User: Which surface of this Flavobacteriaceae aspartate kinase does the binder, a 75-residue minibinder, cover?
Target: MKSNIEETRQKCVLLKSFPKFQQIENVIDRICHTNNDGIQISVLGKLEGINLDTHPAVSWNELKNHCEDELILTSNSGMVSNPEIGAFFIVGFLAPIFLQEINGKKIGSMSTGLYGILRGLGIDQDRVTACSKSLSSGNYLLIVRGSRDEIMKLEDNIKELD
Starting binder: QKKKNKKKKMKKLMKKLRKAKKMFKKILKKADSSGSSEEAIFKEAAAASLFARIEIEMMDELEDEELEALAEEFQ

Modelled complex:
């Protein structure tokens, strides 16, 4: 009884990886077209080399322009180089956390930074480890935080897309 | 009374954040001097986790007006 009440008060997190950025764009587009009060979104993706013709942050700006609700996607983006994963971009609500510097080093740049941050969101160890490997392989991570009802609705919508 | 409780909770979270930063700094200094031990790696991950949890709790306490005001201050 008490555990259900506490779960209802706590925000829930969806973490899912996709091989194509377009799949994430489709999910975010759906979120923007529904009643999405209190939804927080972040996207992570691996940067392929230093001198890319199309920078992933440019793709993120295009996504923001596509979505009319810029507060979901605005202002917070950056890049880190992580010894376990390589260089990857972060956009959305997690970007300030990944970019925070401690002794001149970004938390996201630490070998354990991605793992620690995702664990801090309440995501279990096995899911974090699997998603970190997926990111290292060149897939994209979608992270959505919100109420239980909003997250459950989103999970159902994603199943329909599959 | 709601504003006073929110301000008190925010001050408490800021204090926790400062303590987490101090702990992080100590962990990083020890890792530099002793190398990459399994214990140092575990402590680093735990510190990142604590830091992220505190930041997320702070985000939950801000209203839309407060978020916009903070964004303007940093722009």
């Amino acid at each position: 009884m008490k555990s259900n009440i506490e779960e209802t008060r706590q925000k829930c997190v969806l973490l899912k990886s996709f091989p194509k950025f377009q799949q994430i764009e489709n999910v975010i587009d759906r979120i923007c077209h529904t009643n999405n009060d209190g939804i927080q979104i972040s996207v992570l993706g691996k940067l392929e080399g230093i001198n890319l013709d199309t920078h992933p942050a440019v793709s993120w700006n295009e996504l923001k322009n596509h979505c009319e609700d810029e507060l979901i996607l605005t202002s917070n983006s950056g890049m880190v180089s992580n010894p376990e994963i390589g260089a990857f971009f972060i956009v959305g609500f997690l970007a300030p956390i990944f970019l925070q510097e401690i002794n001149g080093k970004k938390i996201g740049s630490m070998s354990t930074g991605l793992y620690g941050i995702l664990r801090g969101l309440g995501i279990d160890q096995d899911r974090v480890t699997a998603c970190s490997k997926s990111l290292s392989s060149g897939n994209y991570l979608l992270i959505v935080r919100g109420s239980r009802d909003e997250i459950m609705k989103l999970e159902d919508n994603i199943k329909e897309l599959d | 009374q709601k504003k006073k409780n929110k301000k008190k909770k925010m001050k408490k979270l800021m204090k926790k954040l400062r303590k987490a930063k101090k702990m992080f700094k100590k962990i990083l200094k020890k890792a530099d001097s002793s190398g990459s031990s399994e214990e140092a790696i575990f402590k680093e991950a735990a510190a990142a986790s604590l830091f992220a949890r505190i930041e997320i709790e702070m985000m939950d306490e801000l209203e839309d007006e407060e978020l916009e005001a903070l964004a303007e201050e940093f722009q």

Reply: Its two helices cover a largely hydrophobic patch of target helices and loops from F93 to L121, with R145 at the edge. Every structure and every gain, loss or tie here is a computational estimate, with nothing measured. Each mutant changes the binder and is compared with the best design so far.

User: Binder F24 rests on target I102, I107 and M110, and I56 on F93, I97, L121 and R145. What would you expect F24→Y + I56→F to do to binding?

Reply: Probably weaken it greatly. No reliable bound structure emerges. Burying a tyrosine hydroxyl may be costly, but the two mutations cannot be separated.

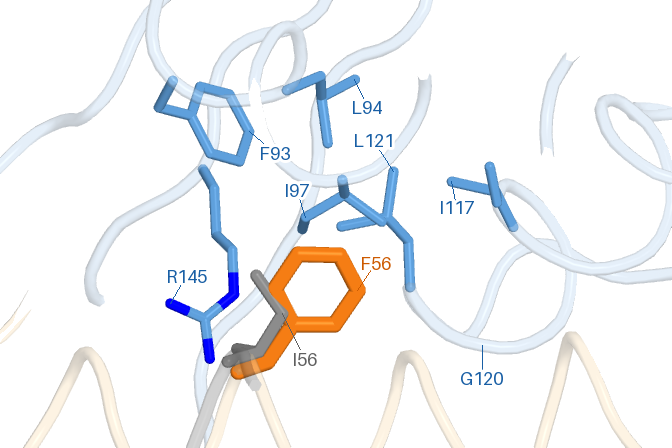
I56→F near target F93, I97 and L121, with the old side chain gray, the new one orange and target residues blue. The close-ups each come from a single predicted structure, whose polar contacts are dashed; the text goes by what most predictions agree on, which may be fewer bonds.

User: Imagine L28→M + D60→I. L28 touches target I102 and M110, and D60 forms a salt bridge with R145. How would affinity compare?

Reply: Far lower predicted affinity, with no settled placement. Isoleucine cannot pair with arginine's charge, which may contribute.

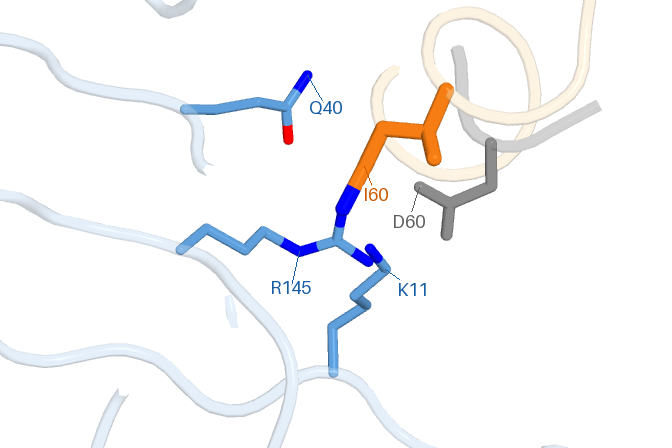
D60→I beside target K11, Q40 and R145.

User: K21 lies against target I102. What is the expected effect of K21→R + D60→L, which also alters the R145 partner?

Reply: Expected to diminish binding sharply, leaving the pose uncertain. Arginine keeps lysine's charge, so suspicion again falls on losing the aspartate.

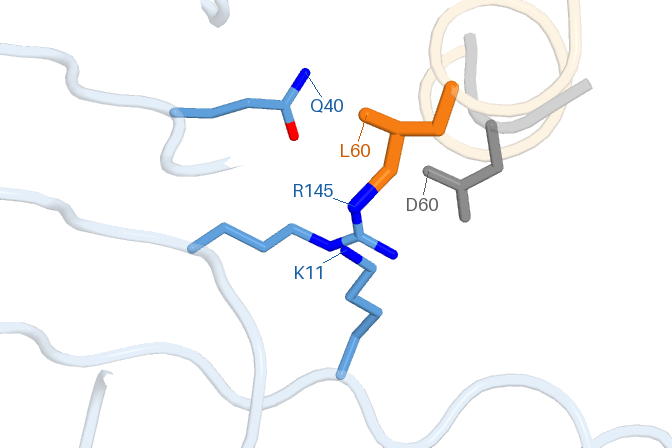
D60→L beside target K11, Q40 and R145.

User: E44 touches target M110 and hydrogen-bonds to T112, while F51 contacts Q100 and I107. Is E44→D + F51→K a gain-of-binding mutant?

Reply: No, it is predicted to lose heavily, and no convincing complex forms. Aspartate may fall short of T112, and lysine brings charge to a greasy spot.

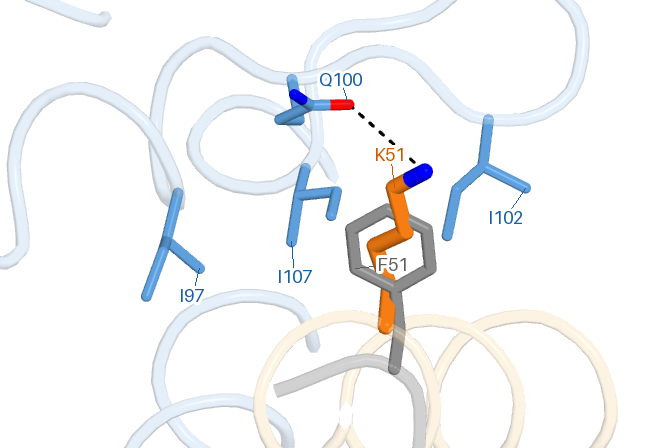
F51→K near target Q100, I102 and I107.

User: What does L28→M + I41→L + E44→Q + A48→T do to affinity? Besides the L28 and E44 contacts, I41 grazes target T112 and A48 sits on G116.

Reply: Reduces it, in the model. L41 and Q44 pack against T112, but the side-chain hydrogen bond from 44 disappears, M28 loses I102, and T48 still reaches only G116. The lost contacts plausibly outweigh the gains.

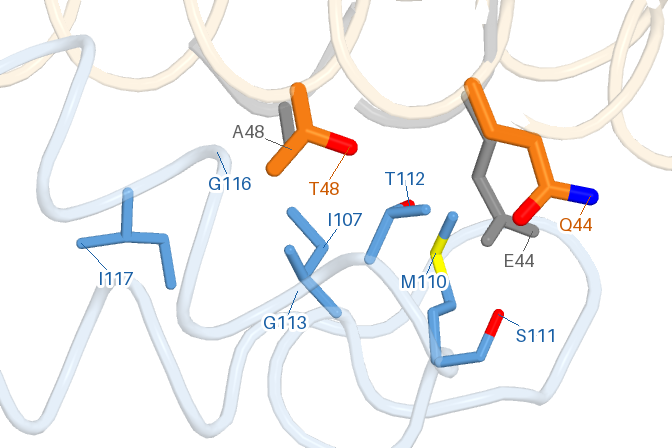
A48→T + E44→Q near target M110, T112 and G116.

User: A45 meets target T112, partly through a backbone hydrogen bond, and E55 leans on I97. With L28 and A48 changing too, what should L28→Y + A45→E + A48→K + E55→Q do?

Reply: Probably weaken binding greatly; the binder finds no dependable position. Two long, charged side chains may fit poorly where alanines lay close against the target helix.

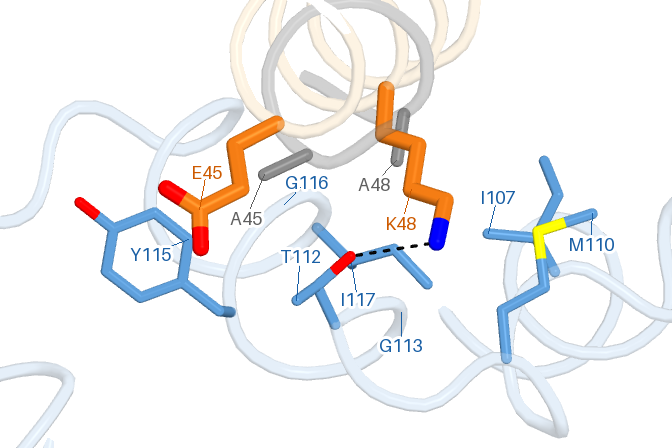
A45→E + A48→K near target T112, Y115 and G116.

User: Suppose L28→V + A52→H + E55→I + E68→R. A52 touches target I117, L28 and E55 have their original contacts, and E68 has no steady partner. How does affinity compare?

Reply: Much lower, as computed, without a trustworthy pose. Histidine may crowd I117, though any of the four could contribute.

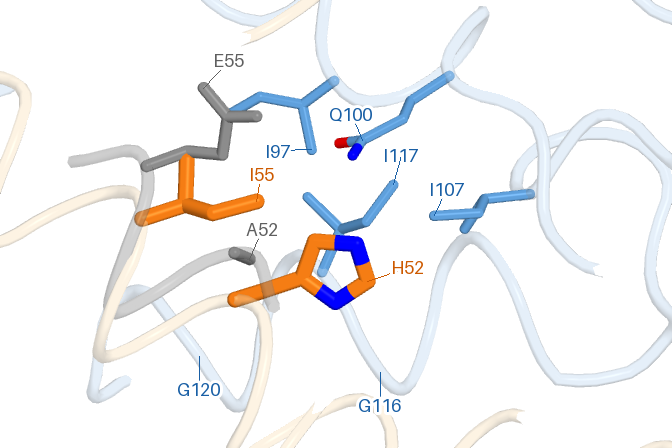
A52→H + E55→I near target I97, Q100 and I117.

User: What is expected of K25→Y + E44→A + A52→G + D60→W? These residues contact target N103, M110 and T112, I117, and R145, respectively.

Reply: A large expected drop in binding, with no clear docking. Two polar anchors are removed, and glycine may loosen the helix.

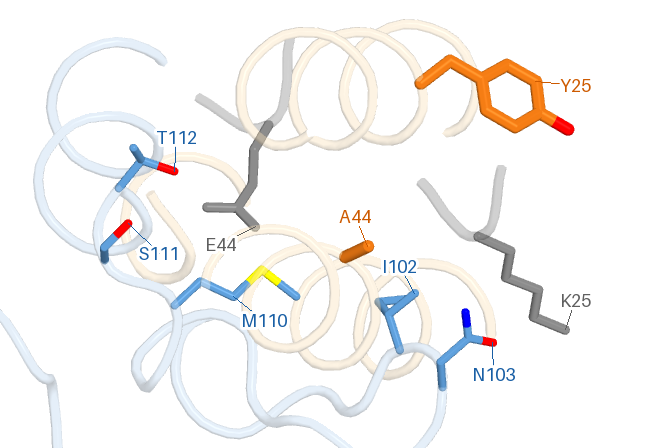
E44→A + K25→Y near target N103, M110 and T112, laid onto the earlier design's pose.

User: S49 touches target G116 and hydrogen-bonds to the G120 backbone; M59 covers F93 and I97. Does S49→A + M59→E gain binding?

Reply: No, the prediction is a severe loss and an unresolved complex. Glutamate seems a poor match for those hydrophobic residues, although a hydrogen-bond donor goes too.

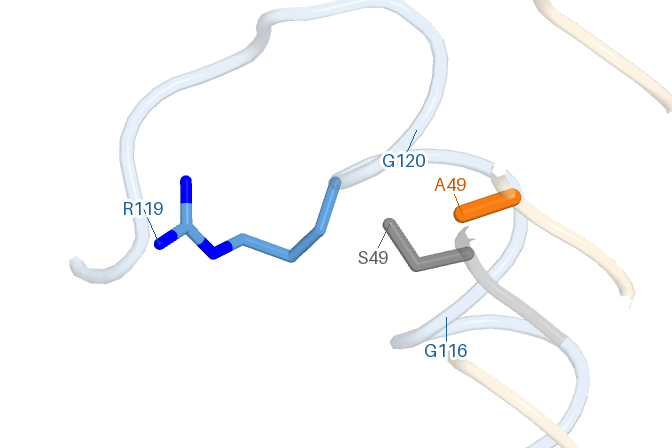
S49→A near target G116, R119 and G120.

User: E44 and A45 both hold target T112. What does E44→D + A45→E do to affinity?

Reply: Reduces it greatly in the prediction, which offers no firm pose. Shortening one side chain while enlarging and charging its neighbor may spoil the close fit.

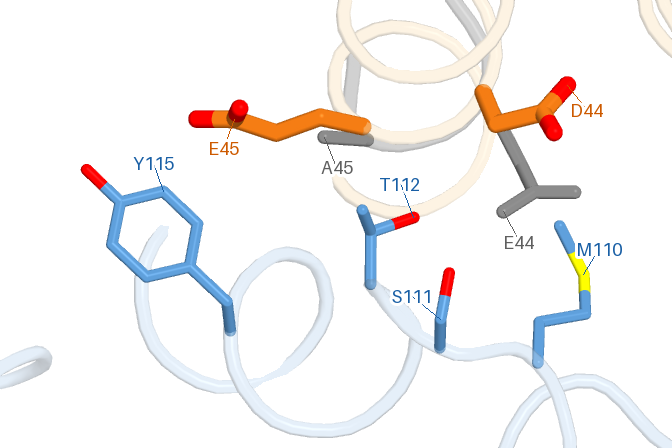
A45→E + E44→D near target M110, T112 and Y115.

User: What would you expect from I41→L + A48→I + R53→K + L67→E? I41 grazes target T112, A48 touches G116, R53 skims R119 and G120, and L67 has no lasting contact.

Reply: Probably stronger binding, so all four are carried forward. I48 spans target I107, M110, G116 and I117. L41 settles on T112, K53 on G120, and binder E63 gains a salt bridge with K11; E67 stays free. Filling the space above glycine G116 is an appealing explanation, though it is not isolated.

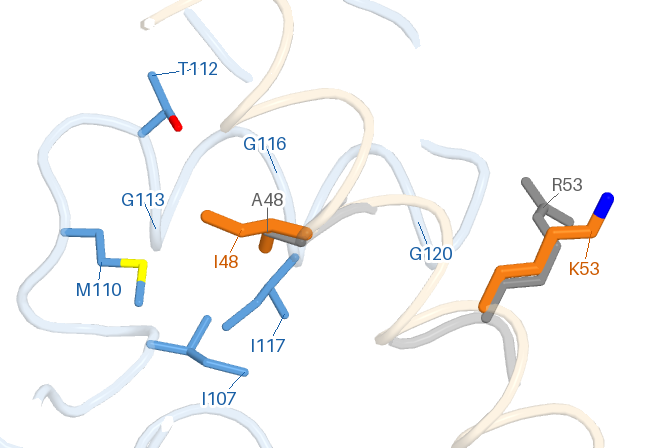
A48→I + R53→K near target I107, M110, G116, I117 and G120.

User: A45 now touches target T112 and Y115, keeping its backbone bond, and E63 pairs with K11. How would A45→P + E63→K compare?

Reply: Lower predicted affinity. Proline keeps the packing but cannot donate a backbone hydrogen bond, and binder L41, E44 and I48 each lose a contact. K63 bonds to the target's G38 backbone but sits near positively charged K11. Local distortion and repulsion could both contribute.

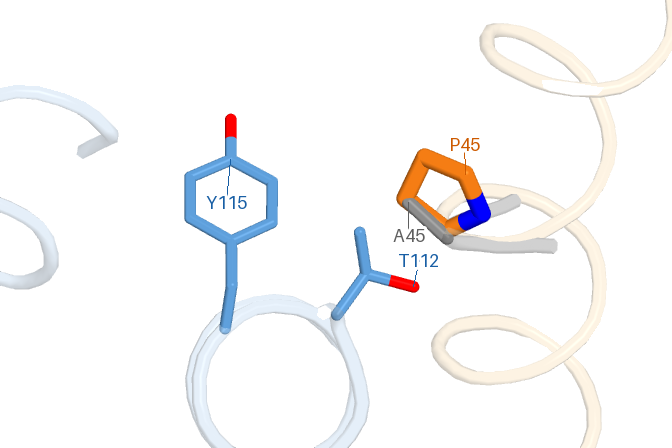
A45→P beside target T112 and Y115.

User: F51 contacts target Q100 and I107, and E63 still pairs with K11. What is the expected effect of F51→Y + E63→K?

Reply: Essentially none is expected, and neither is kept. Y51 adds a hydrogen bond to Q100, while K63 shifts to target I72. Either the K11 bridge matters little or the new contacts offset its loss.

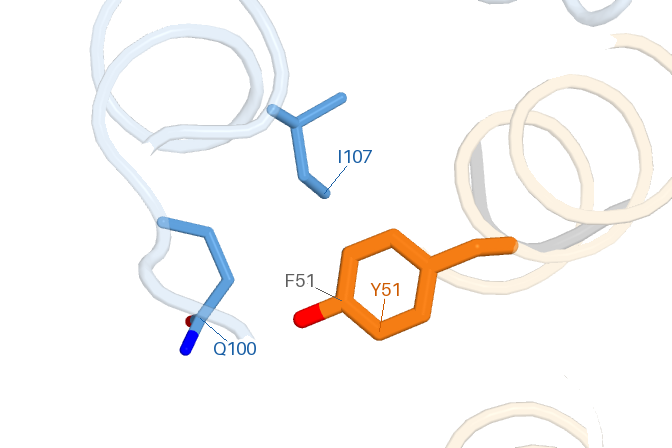
F51→Y beside target Q100 and I107.

User: Is F51→M + I56→F a gain-of-binding mutant? F51 has those same partners, and I56 touches target F93, I97, L121 and R145.

Reply: Yes, a large predicted gain, and both are adopted. M51 moves to I102, while F56 contacts F93, L94, I97, G120 and L121. The ring likely fills this hydrophobic hollow better, outweighing two lost backbone hydrogen bonds at T112, but M51 may share the credit. The earlier loss with F56 may therefore reflect F24→Y or the different background.

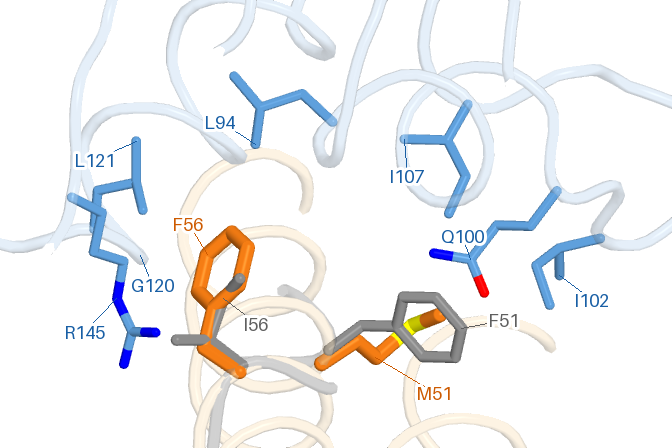
I56→F + F51→M near target L94, I102 and L121.

User: S49 touches target G116 and R119 and bonds to G120; A52 only brushes I97, I117 and G120. What does S49→A + A52→V do to affinity?

Reply: Leaves it about the same in the model, so neither is retained. V52 packs against all three, while A49 keeps only R119. Extra packing may compensate for the missing hydrogen bond.

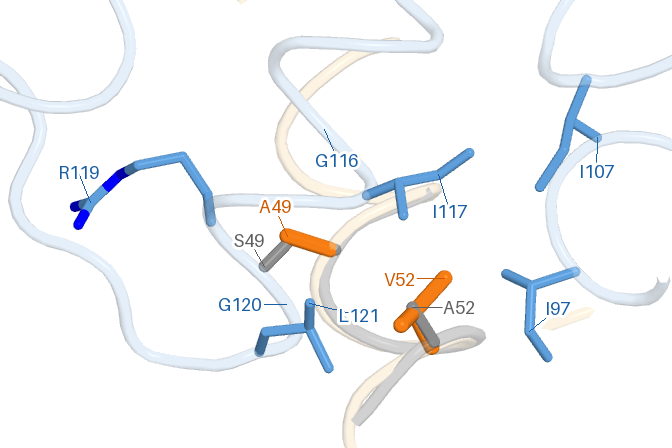
A52→V + S49→A near target I97, I117, R119 and G120.

User: What should F24→G + E44→R + D60→Y + E63→R do? F24 covers target I102, I107 and M110, E44 bonds to T112, and D60 and E63 pair with R145 and K11.

Reply: Probably weaken binding drastically, with no credible pose. A large hydrophobic anchor and three acidic partners vanish together, so no single cause stands out.

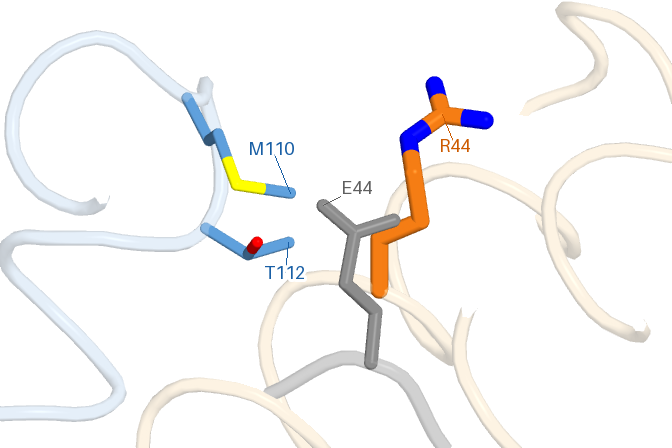
E44→R near target M110 and T112, laid onto the earlier design's pose.

User: Imagine L41→I + M59→E, where L41 rests on target T112 and M59 on I97. How does affinity compare?

Reply: Lower, by prediction. I41 hardly reaches T112, and E59 leaves I97, merely grazing Q40. Both mutants carrying E59 fare poorly, suggesting this position prefers a nonpolar side chain.

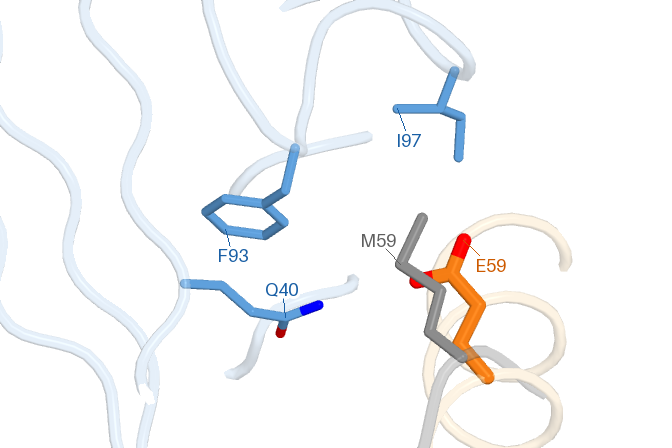
M59→E near target Q40, F93 and I97.

User: M51 touches target I102; E55 lies on I97 and now hydrogen-bonds to Q100. What is expected from M51→L + E55→I?

Reply: Expected to diminish binding. L51 only skims I107, and I55 keeps I97 but loses the Q100 bond. Branched side chains may lack the reach needed here.

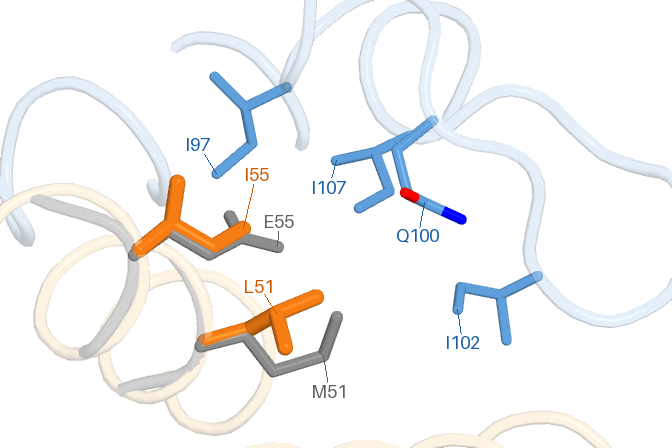
E55→I + M51→L near target I97, Q100, I102 and I107.

User: Does F24→I + A45→T + K53→Y + F56→N gain binding? F24 sits by target I102, A45 on T112 and Y115, K53 on G120, and F56 in the hollow by L94.

Reply: No, a large loss is predicted, and the placement becomes unreliable. Removing both aromatic rings probably strips away much hydrophobic packing.

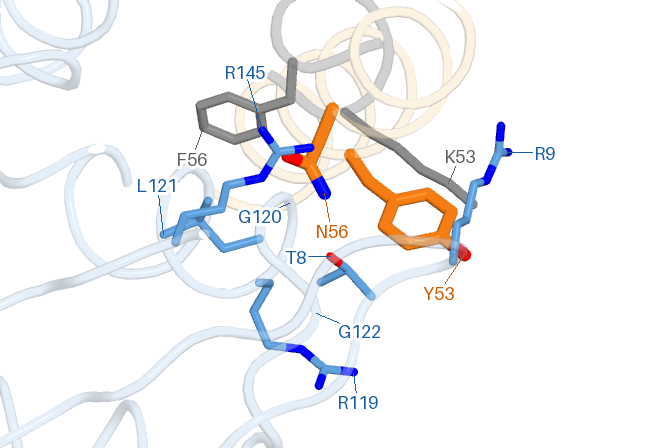
F56→N + K53→Y near target G120, L121 and R145, laid onto the earlier design's pose.

User: Which design is best overall, and what does this target want?

Reply: The best carries I41→L + A48→I + F51→M + R53→K + I56→F + L67→E. It has a confidently modelled interface and is predicted to bind far better than the start.
Final binder: QKKKNKKKKMKKLMKKLRKAKKMFKKILKKADSSGSSEEALFKEAAAISLMAKIEFEMMDELEDEEEEALAEEFQ

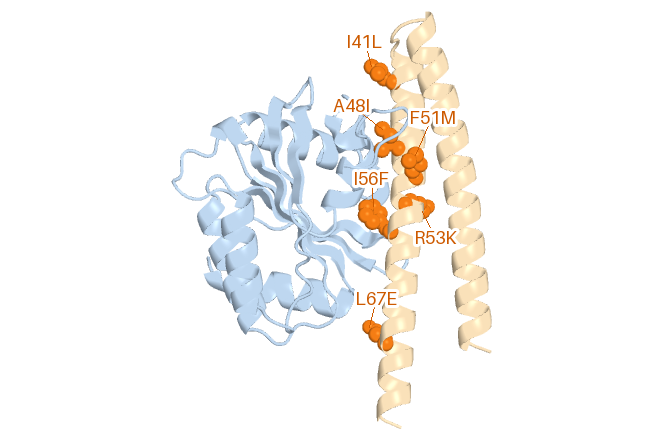
The whole final complex, target pale blue and binder pale orange, with side chains that differ from the start as orange spheres.

The predictions favor a hydrophobic core: binder I48 over target I107, G116 and I117, F56 among F93, L94, I97 and L121, and M59 on I97. Binder F24, L28 and M51 gather around target I102, while L41 and a small A45 fit against T112.

Around that core, they favor binder E44 bonding to target T112, E55 to Q100 and D60 to R145. Binder S49 and E63 look more negotiable, and 52 can accommodate valine alongside A49.

They disfavor charges at binder 45, 48, 51 and 59, proline at 45, and replacing F24, E44 or D60. Since every mutant combines several mutations, these preferences for individual positions remain inferences.